# Fitting a minibinder to a charged face of RelE

How does a small protein grip a surface crowded with arginine and lysine? These side chains are long, flexible and comfortable in water, with greasy stems and positively charged tips. That is the problem posed by this site on the addiction module toxin RelE from Betaproteobacteria.

The target sequence: MTGRRLRIKRRAELDIETVEHYYLGKAGKAVADGAVDAILARVRKLAALEVDYRPGIREGTREYVMDRYPYVLVYRDRAGTVELLRVLHQRAEYFNRRKR

The starting design, a 93-residue minibinder: SAREQLLRLLRELREDAEADGEPEVAEEARRLVEEVARDPVISREMAERIARVASDQGVPAIYVPAAAAGSDLLAHNVGDFPNGVVVIPVVEQ

Backbone model:
């Protein structure tokens, strides 16, 4: 009733761990925790608000560009469940197919 | 080699599908491991099946003609920029 269900796919979990590891090495635990918390908070809002952002480069996906982090959330709605597929740096090769 | 890298990816995708509770995707990935390991050529039809399994996990595939494929055309991890692209060498037309 209160928004869509949320599922974080295994690959997205690994992506988040990569983000955590990067910031832990660069700026310490507090900064790493802040980055992970921001990602998770946004993912929960995607499911709760039932508002979809721009279509992704892959058919059936959507992309949310984070405001304060250089990451893009790749997600989809599958049978009323929001599935987070990837959390990728905005310069990742995943996005090189986008045309201007 | 590109074939060995593809087999490694397919095994990872099978494991991911199992962790996600998607047994049909996991079974297709398992079959693709067997087919890629056995067959000397990846047909366009097989490449499309691989791309579909990869895409379900948010990993896009890029098709290249086998004659144009180098030994390492898979997307690489470069420090702070994780890669999510796999290259599948396909038999040329």
């Amino acid at each position: 009733m209160t928004g869509r269900r949320l599922r974080i796919k295994r690959r997205a979990e690994l992506d988040i761990e990569t983000v955590e590891h990067y910031y832990l090495g660069k700026a310490g635990k507090a900064v790493a925790d802040g980055a992970v918390d921001a990602i998770l908070a946004r993912v929960r809002k995607l499911a709760a608000l039932e508002v979809d952002y721009r279509p992704g480069i892959r058919e059936g996906t959507r992309e949310y560009v984070m405001d304060r982090y250089p990451y893009v959330l790749v997600y989809r709605d599958r049978a009323g469940t929001v599935e987070l597929l990837r959390v990728l740096h905005q310069r990742a090769e995943y996005f090189n197919r986008r045309k201007r | 080699s590109a074939r060995e890298q593809l087999l490694r990816l397919l095994r990872e995708l099978r494991e991911d599908a199992e962790a996600d509770g998607e047994p049909e995707v996991a079974e297709e990935a398992r079959r693709l491991v067997e087919e890629v390991a056995r067959d000397p050529v990846i047909s366009r039809e097989m490449a499309e099946r691989i791309a579909r399994v990869a895409s379900d996990q948010g990993v896009p595939a890029i098709y290249v003609p086998a004659a144009a494929a180098g030994s390492d055309l898979l997307a690489h991890n470069v420090g702070d920029f994780p890669n999510g692209v796999v290259v599948i060498p396909v038999v040329e037309q």

All structures and binding effects described here come from computer prediction, not from experiments. Each variant is built on and compared with the best design so far, called the template. Edits always refer to binder residues.

## V33I/P82S

V33, in helix 2, has no steady target contact, while loop residue P82 grazes target L88 and A92. Keep or toss, binding-wise?

Keep: predicted binding improves, and this becomes the template. I33 still makes no steady contact and S82 grazes the same residues, so the contacts don't explain the gain.

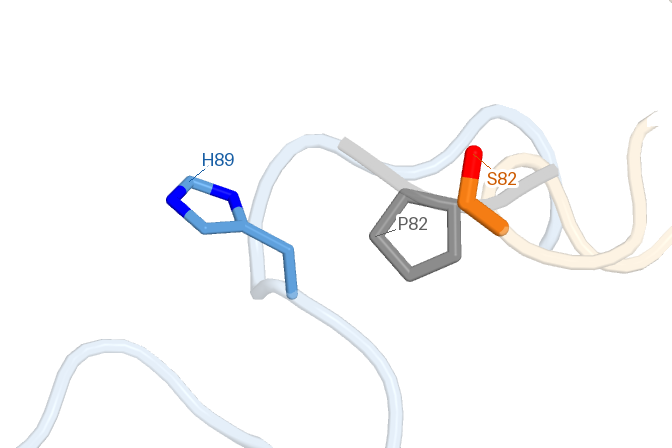
P82S beside target H89, with the old side chain gray, the new one orange and target residues blue. Dashes in these pictures mark polar contacts in a single prediction; the discussion ignores those that don't recur across predictions.

## D16Y/I62Y/F81P

D16, in helix 1, rests on target R10 and forms a salt bridge with R11. I62, in strand 1, brushes target E93. Loop residue F81 lies against target R11 and makes a backbone hydrogen bond to R86. Is this variant likely to gain or lose affinity?

Likely to gain, and the edits carry forward. Y16 covers target R10, R11 and L14 and hydrogen-bonds to R11, Y62 meets target K99, and P81 preserves the old contacts. Elsewhere, binder D56 pairs with target K9 and binder N83 bonds to the backbone of target E93, while binder E12 loses its bridge to target R11. Broader packing by the tyrosines may help, though no edit is isolated.

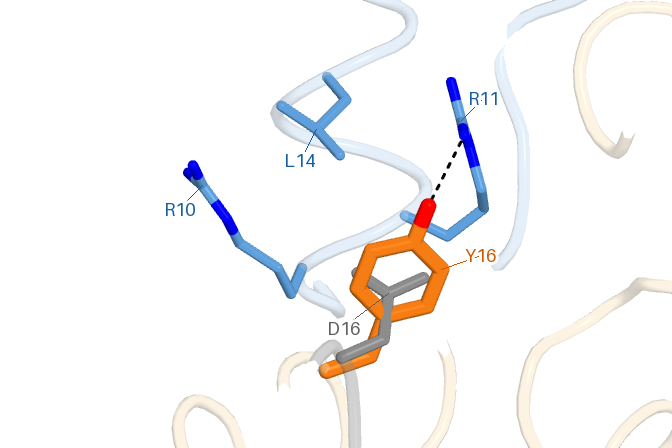
D16Y with target R10, R11 and L14.

## D20W/P81Q

D20, in helix 1, pairs with target K9 and hydrogen-bonds to the backbone of R10. P81 contacts target R11 and R86. What happens to binding?

It likely falls sharply, and the template stands. No reliable bound structure emerges. Tryptophan cannot reproduce aspartate's charge pairing, although losing the proline may also matter.

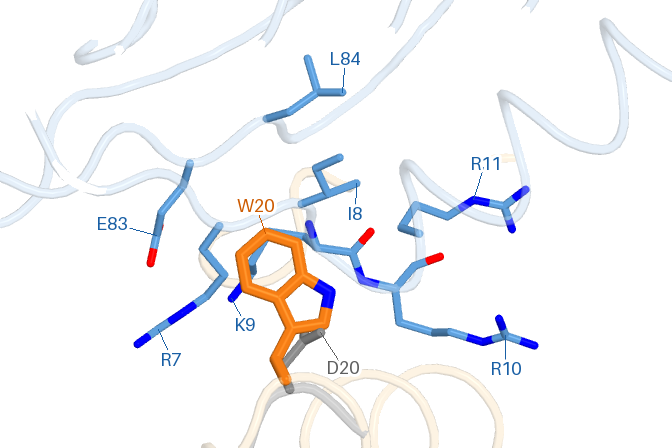
D20W laid onto the template's pose, near target R7, K9, R10 and R11.

## Y16V/E22M/Y62Q

Y16 covers target R10, R11 and L14, and Y62 leans on target K99. Loop residue E22 bridges to target R7 and K9, close to the target's like-charged E83. Keep or toss?

Toss: predicted binding is far worse, and the binder's placement becomes uncertain. Giving up aromatic packing and an acid together is a plausible cause.

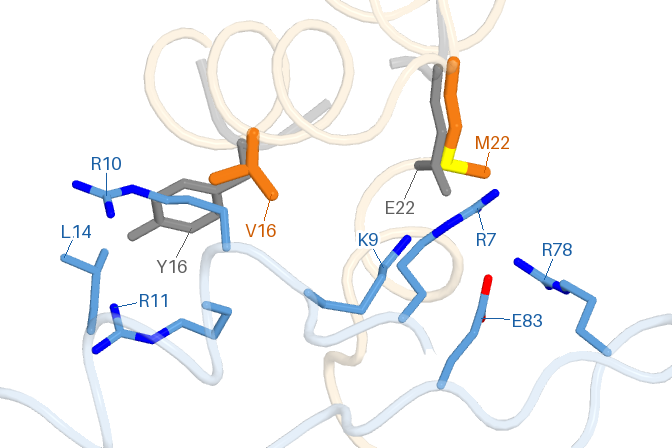
Y16V/E22M overlaid on the template's pose, with target R7, K9, R10, R11 and L14.

## D56Y/G84H

D56, in helix 3, forms salt bridges with target K9, R76 and R78. Loop residue G84 skims target R86 and Y94. Should we expect more affinity or less?

Much less is predicted, with no dependable arrangement of the complex. Tyrosine would leave the basic cluster without its acid, and histidine might strain the loop.

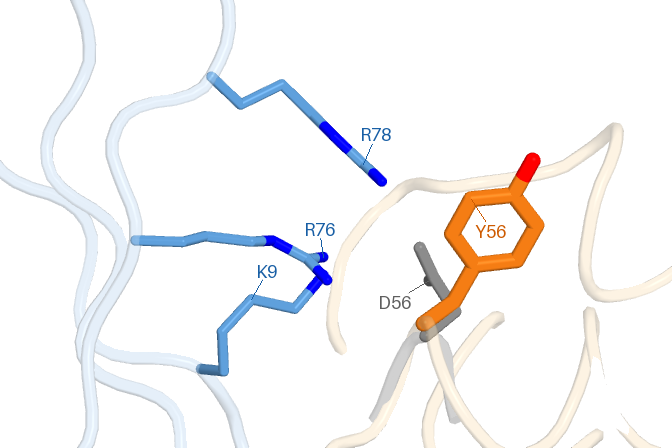
D56Y with target K9, R76 and R78.

## A19L/Y62L/N83R

A19, in helix 1, sits against target R10, and Y62 against target K99. Loop residue N83 hydrogen-bonds to the target backbone at E93 and Y94. Where does binding go?

Likely far down, and the new contacts cannot be read. Arginine brings positive charge toward an already positive surface, but either leucine could also fit poorly.

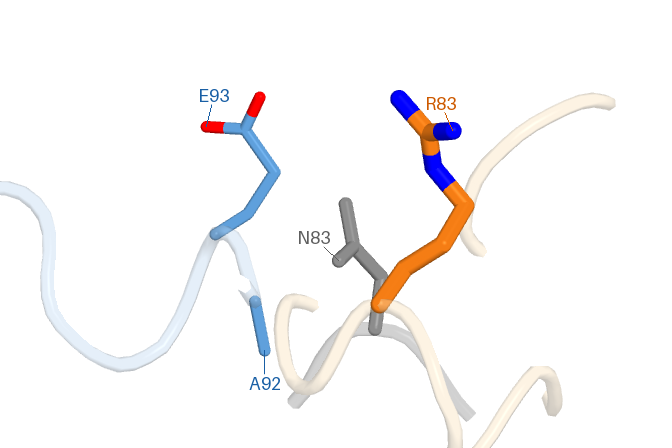
N83R with target A92 and E93.

## Y16R/E22M/V85L

Y16 lies across target R10, R11 and L14, E22 pairs with target R7 and K9, and loop residue V85 touches target E93. Is this one to keep?

No: computed binding drops steeply, leaving no trustworthy complex. Adding a positive charge and removing a negative one probably both work against this basic patch.

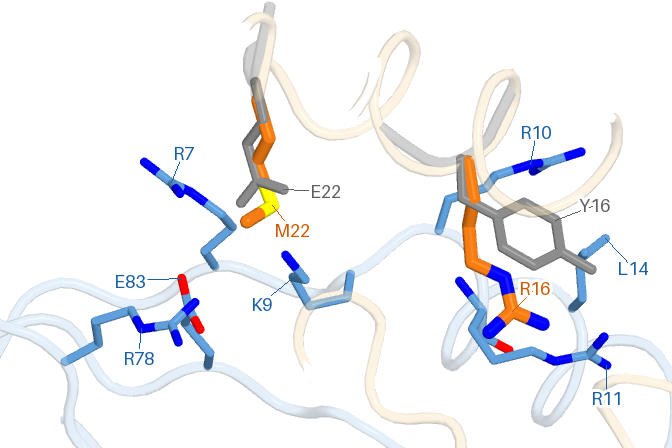
Y16R/E22M placed on the template's pose, with target R7, K9, R10, R11 and L14.

## D20N/E22D

D20 holds target K9 and the backbone of R10, while E22 bridges to target R7 and K9. Do these small edits gain or lose affinity?

They likely lose a great deal, and the binder finds no convincing position. Asparagine has aspartate's shape without its charge, which makes D20N a suspect, though the shorter acid at 22 could contribute.

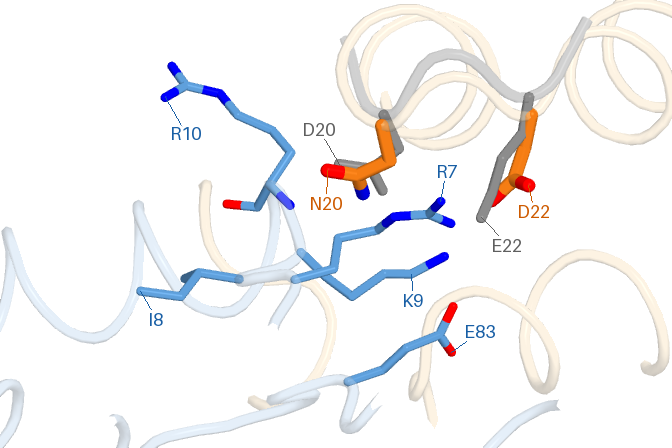
D20N/E22D laid onto the template's pose, with target R7, K9, R10 and E83.

## E22D/D56E

E22 pairs with target R7 and K9, and D56 with target K9, R76 and R78. What happens when the acids swap lengths?

Binding likely stays put, and the template is unchanged. D22 keeps its bridges and no longer sits close to target E83. E56 holds target R76 and R78 but loses K9. Charge seems to matter more than length here, which strengthens the case against D20N in the previous variant.

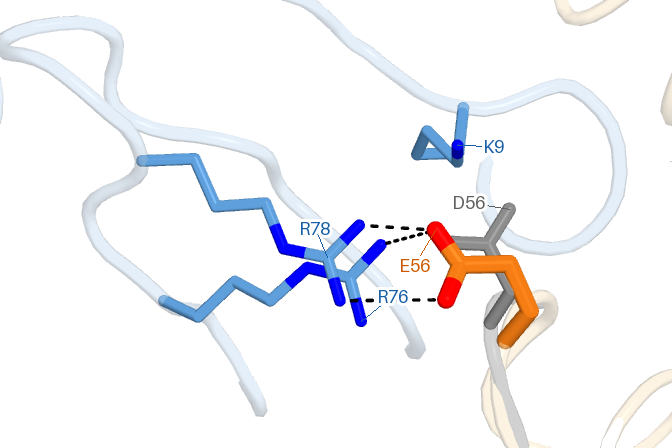
D56E with target K9, R76 and R78.

## S55I/D56Y/P81D

S55, in helix 3, grazes target R76, and its neighbor D56 bridges to target K9, R76 and R78. P81 contacts target R11 and R86. Keep or toss?

Toss: modelled binding is much weaker, with no clear docking position. D56Y again removes an acid from the arginines, a reasonable suspect, although it again has company.

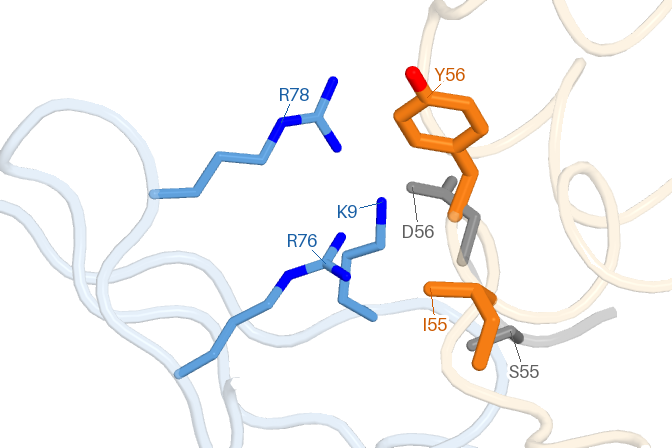
S55I/D56Y with target K9, R76 and R78.

## Y16E/E22D/V85L

Y16 covers target R10, R11 and L14. E22 pairs with target R7 and K9 near E83, and V85 rests on target E93. Is affinity likely to rise or fall?

Likely to rise, making this the template. E16 gives up target L14 but lies along R10 and R11 and forms a salt bridge with R11. D22 keeps its bridges clear of target E83, and binder L85 reaches target K99 as well as E93. Binder E12 regains target R11, while binder N83 loses a hydrogen bond to target E93. Glutamate may offer both packing and charge, but the credit cannot be divided.

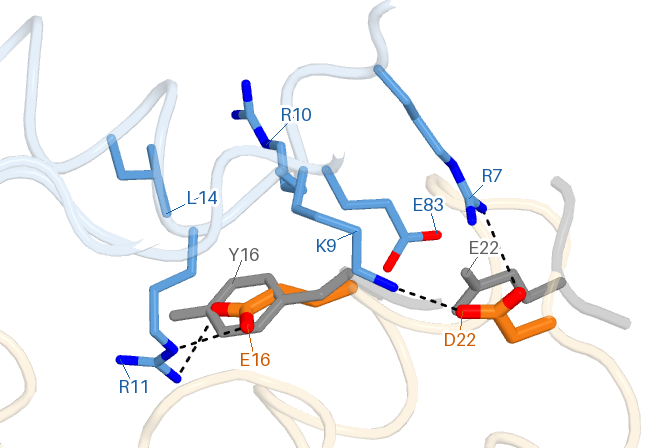
Y16E/E22D with target R7, K9, R10, R11, L14 and E83.

## D56W/G84W

D56 now bridges to target R76 and R78, and G84 lightly touches target R86 and Y94. What do tryptophans do to binding?

It likely plunges, and no credible complex forms. Lost charge pairing, crowding in the loop, or both could be responsible.

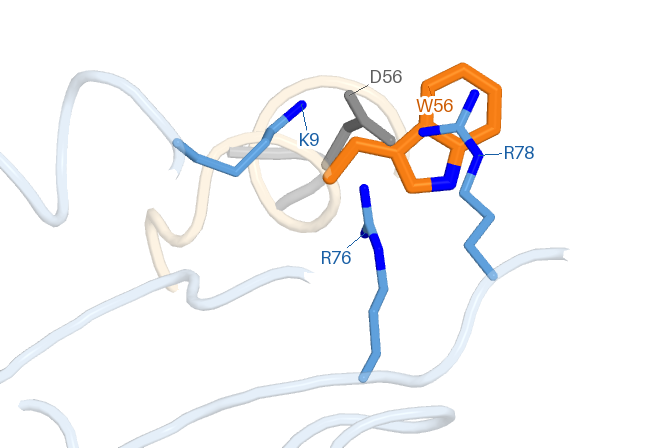
D56W with target K9, R76 and R78.

## V41R/D56E

Loop residue V41 has no steady target contact. D56 pairs with target R76 and R78 and makes a backbone hydrogen bond to R76. Keep or toss?

Keep: predicted binding improves, and both edits join the template. E56 retains the salt bridges without the backbone bond, and R41 makes no lasting contact. The contacts don't explain the gain, and D56E was earlier part of a neutral variant.

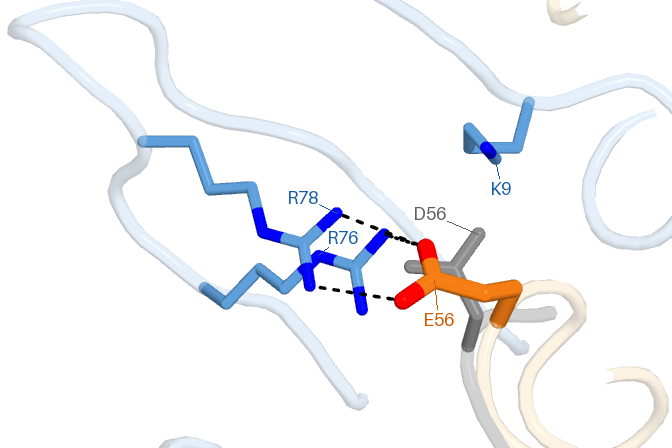
D56E beside target K9, R76 and R78.

## E56A/Y62I

E56 bridges to target R76 and R78, and Y62 leans on target K99. Is a gain or a loss of affinity more likely?

A large loss is predicted. A56 merely brushes target K9, while I62 still meets target K99. Binder S55 gains a hydrogen bond to target R58, but binder D22 loses its bridge to target R7. The missing salt bridges are the likeliest explanation, though the tyrosine ring may count too.

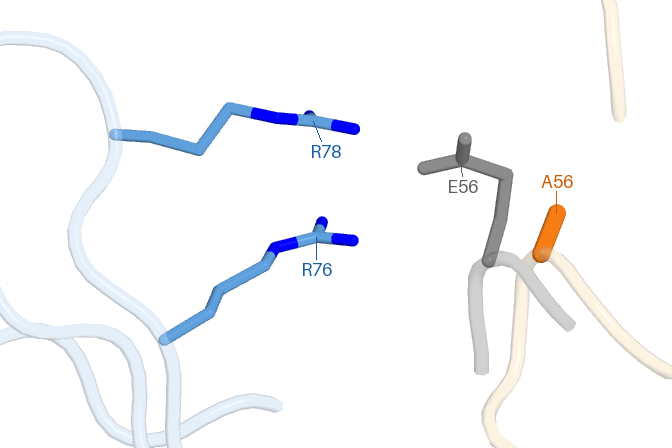
E56A with target R76 and R78.

## D20S/V59T

D20 nestles against target K9 and R10, pairing with K9 and hydrogen-bonding to R7 and R10. Loop residue V59 rests on target R11. What happens to binding?

It likely goes far down. S20 only skims its target neighbors, and T59 trades packing for a hydrogen bond to target R86. Binder P81 gains contact with target R11, and binder N83 a bond to target E93. These additions apparently cannot replace what is lost.

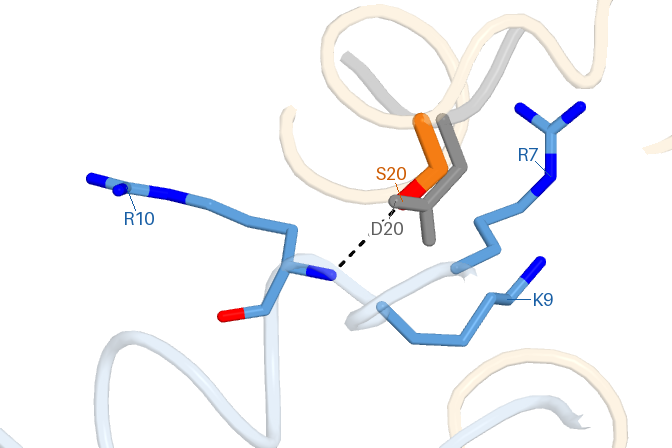
D20S with target R7, K9 and R10.

## E16Q/D20Q/N83D

E16 pairs with target R11 and D20 with target K9, while N83 bonds backbone to backbone with target E93 and Y94. Worth keeping?

No: predicted binding is far poorer, and the bound geometry is unresolved. Neutral amides cannot form the helix's salt bridges, and the new aspartate might repel target E93.

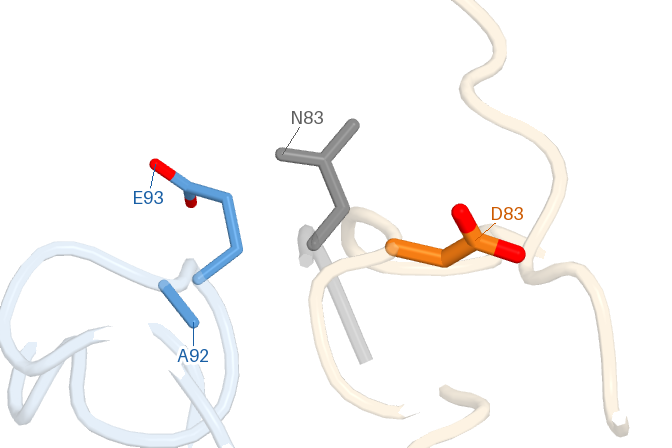
N83D overlaid on the template's pose, with target A92 and E93.

## A19W/D20W

A19 touches target R10, and D20 engages target R7, K9 and R10. Does the variant gain or lose affinity?

It likely loses heavily, with no reliable placement. Adjacent tryptophans probably crowd a spot where the binder approaches the target backbone, besides removing the acid.

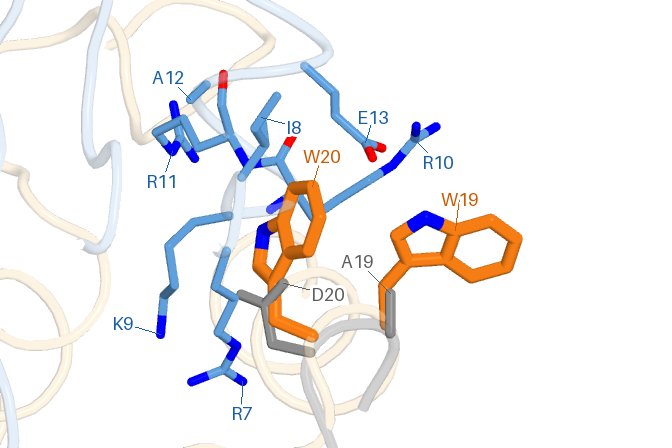
A19W/D20W laid onto the template's pose, along target R7 through E13.

## L9D/Y62N

Binder L9, in helix 1, grazes target R11, and Y62 lies against target K99. How does binding respond?

It likely drops a long way. Neither new residue holds a steady contact. Binder L85 comes away from target E93 and K99, and binder N83 loses its backbone bond to target E93. The tyrosine may support that loop, or aspartate may unsettle helix 1.

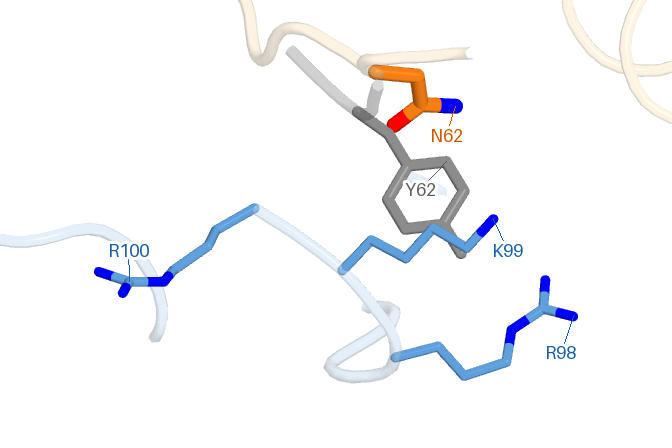
Y62N with target R98, K99 and R100.

## D22E/Y62I/E92R

D22 bridges to target R7 and K9, Y62 rests on target K99, and loop residue E92 has no steady target contact. Keep or toss?

Toss: computed binding is far worse, with no well-defined complex. E22 and I62 both occur in the starting design, so contacts alone hardly explain this. The charge reversal at 92 may weaken overall attraction to the site.

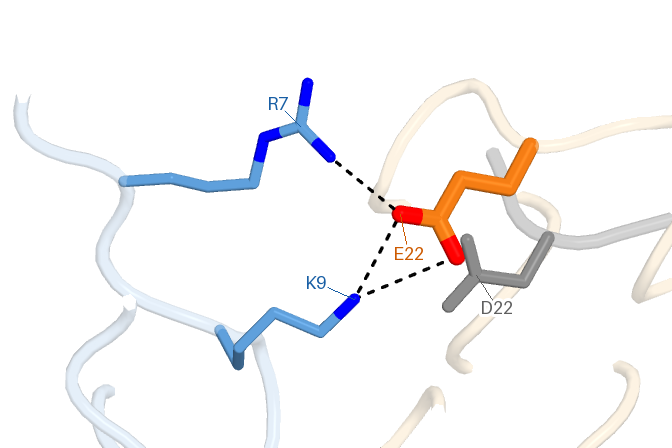
D22E with target R7 and K9.

## What RelE wants from a binder

The best design is the V41R/D56E variant, predicted to bind far better than the start. Altogether it carries D16E/E22D/V33I/V41R/D56E/I62Y/F81P/P82S/V85L.

Its sequence: SAREQLLRLLRELREEAEADGDPEVAEEARRLIEEVARDPRISREMAERIARVASEQGVPAYYVPAAAAGSDLLAHNVGDPSNGLVVIPVVEQ

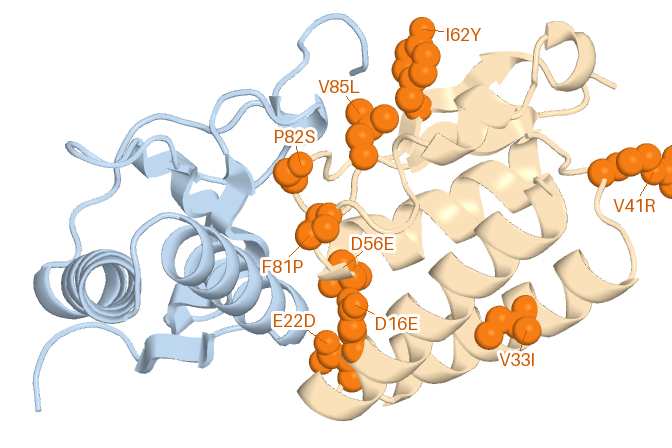
The final complex, with the target pale blue, the binder pale orange and side chains that differ from the start as orange spheres.

The predictions favor well-placed acids. Binder D20 appears central, pairing with target K9 and bonding to the backbone of R10. Position 56 takes either aspartate or glutamate opposite target R76 and R78. Every variant that removes the acid at 20 or 56 fares far worse, though always alongside other edits. Binder D22 serves target R7 and K9, while binder E12 and E16 serve target R11. Tyrosine also suits position 16, probably through packing.

Around those charges, the favored design packs closely: A19 on target R10, V59 on target R11, P60 on target R58 and Y94, and Y62 and L85 on target K99. Binder G58 and P81 make backbone hydrogen bonds to target R86, as binder N83 does to target E93 and Y94.

The predictions argue against neutralizing the interface acids and, more tentatively, against bulk at 19 or 84, positive charge at 16, either charge at 83, and replacing Y62.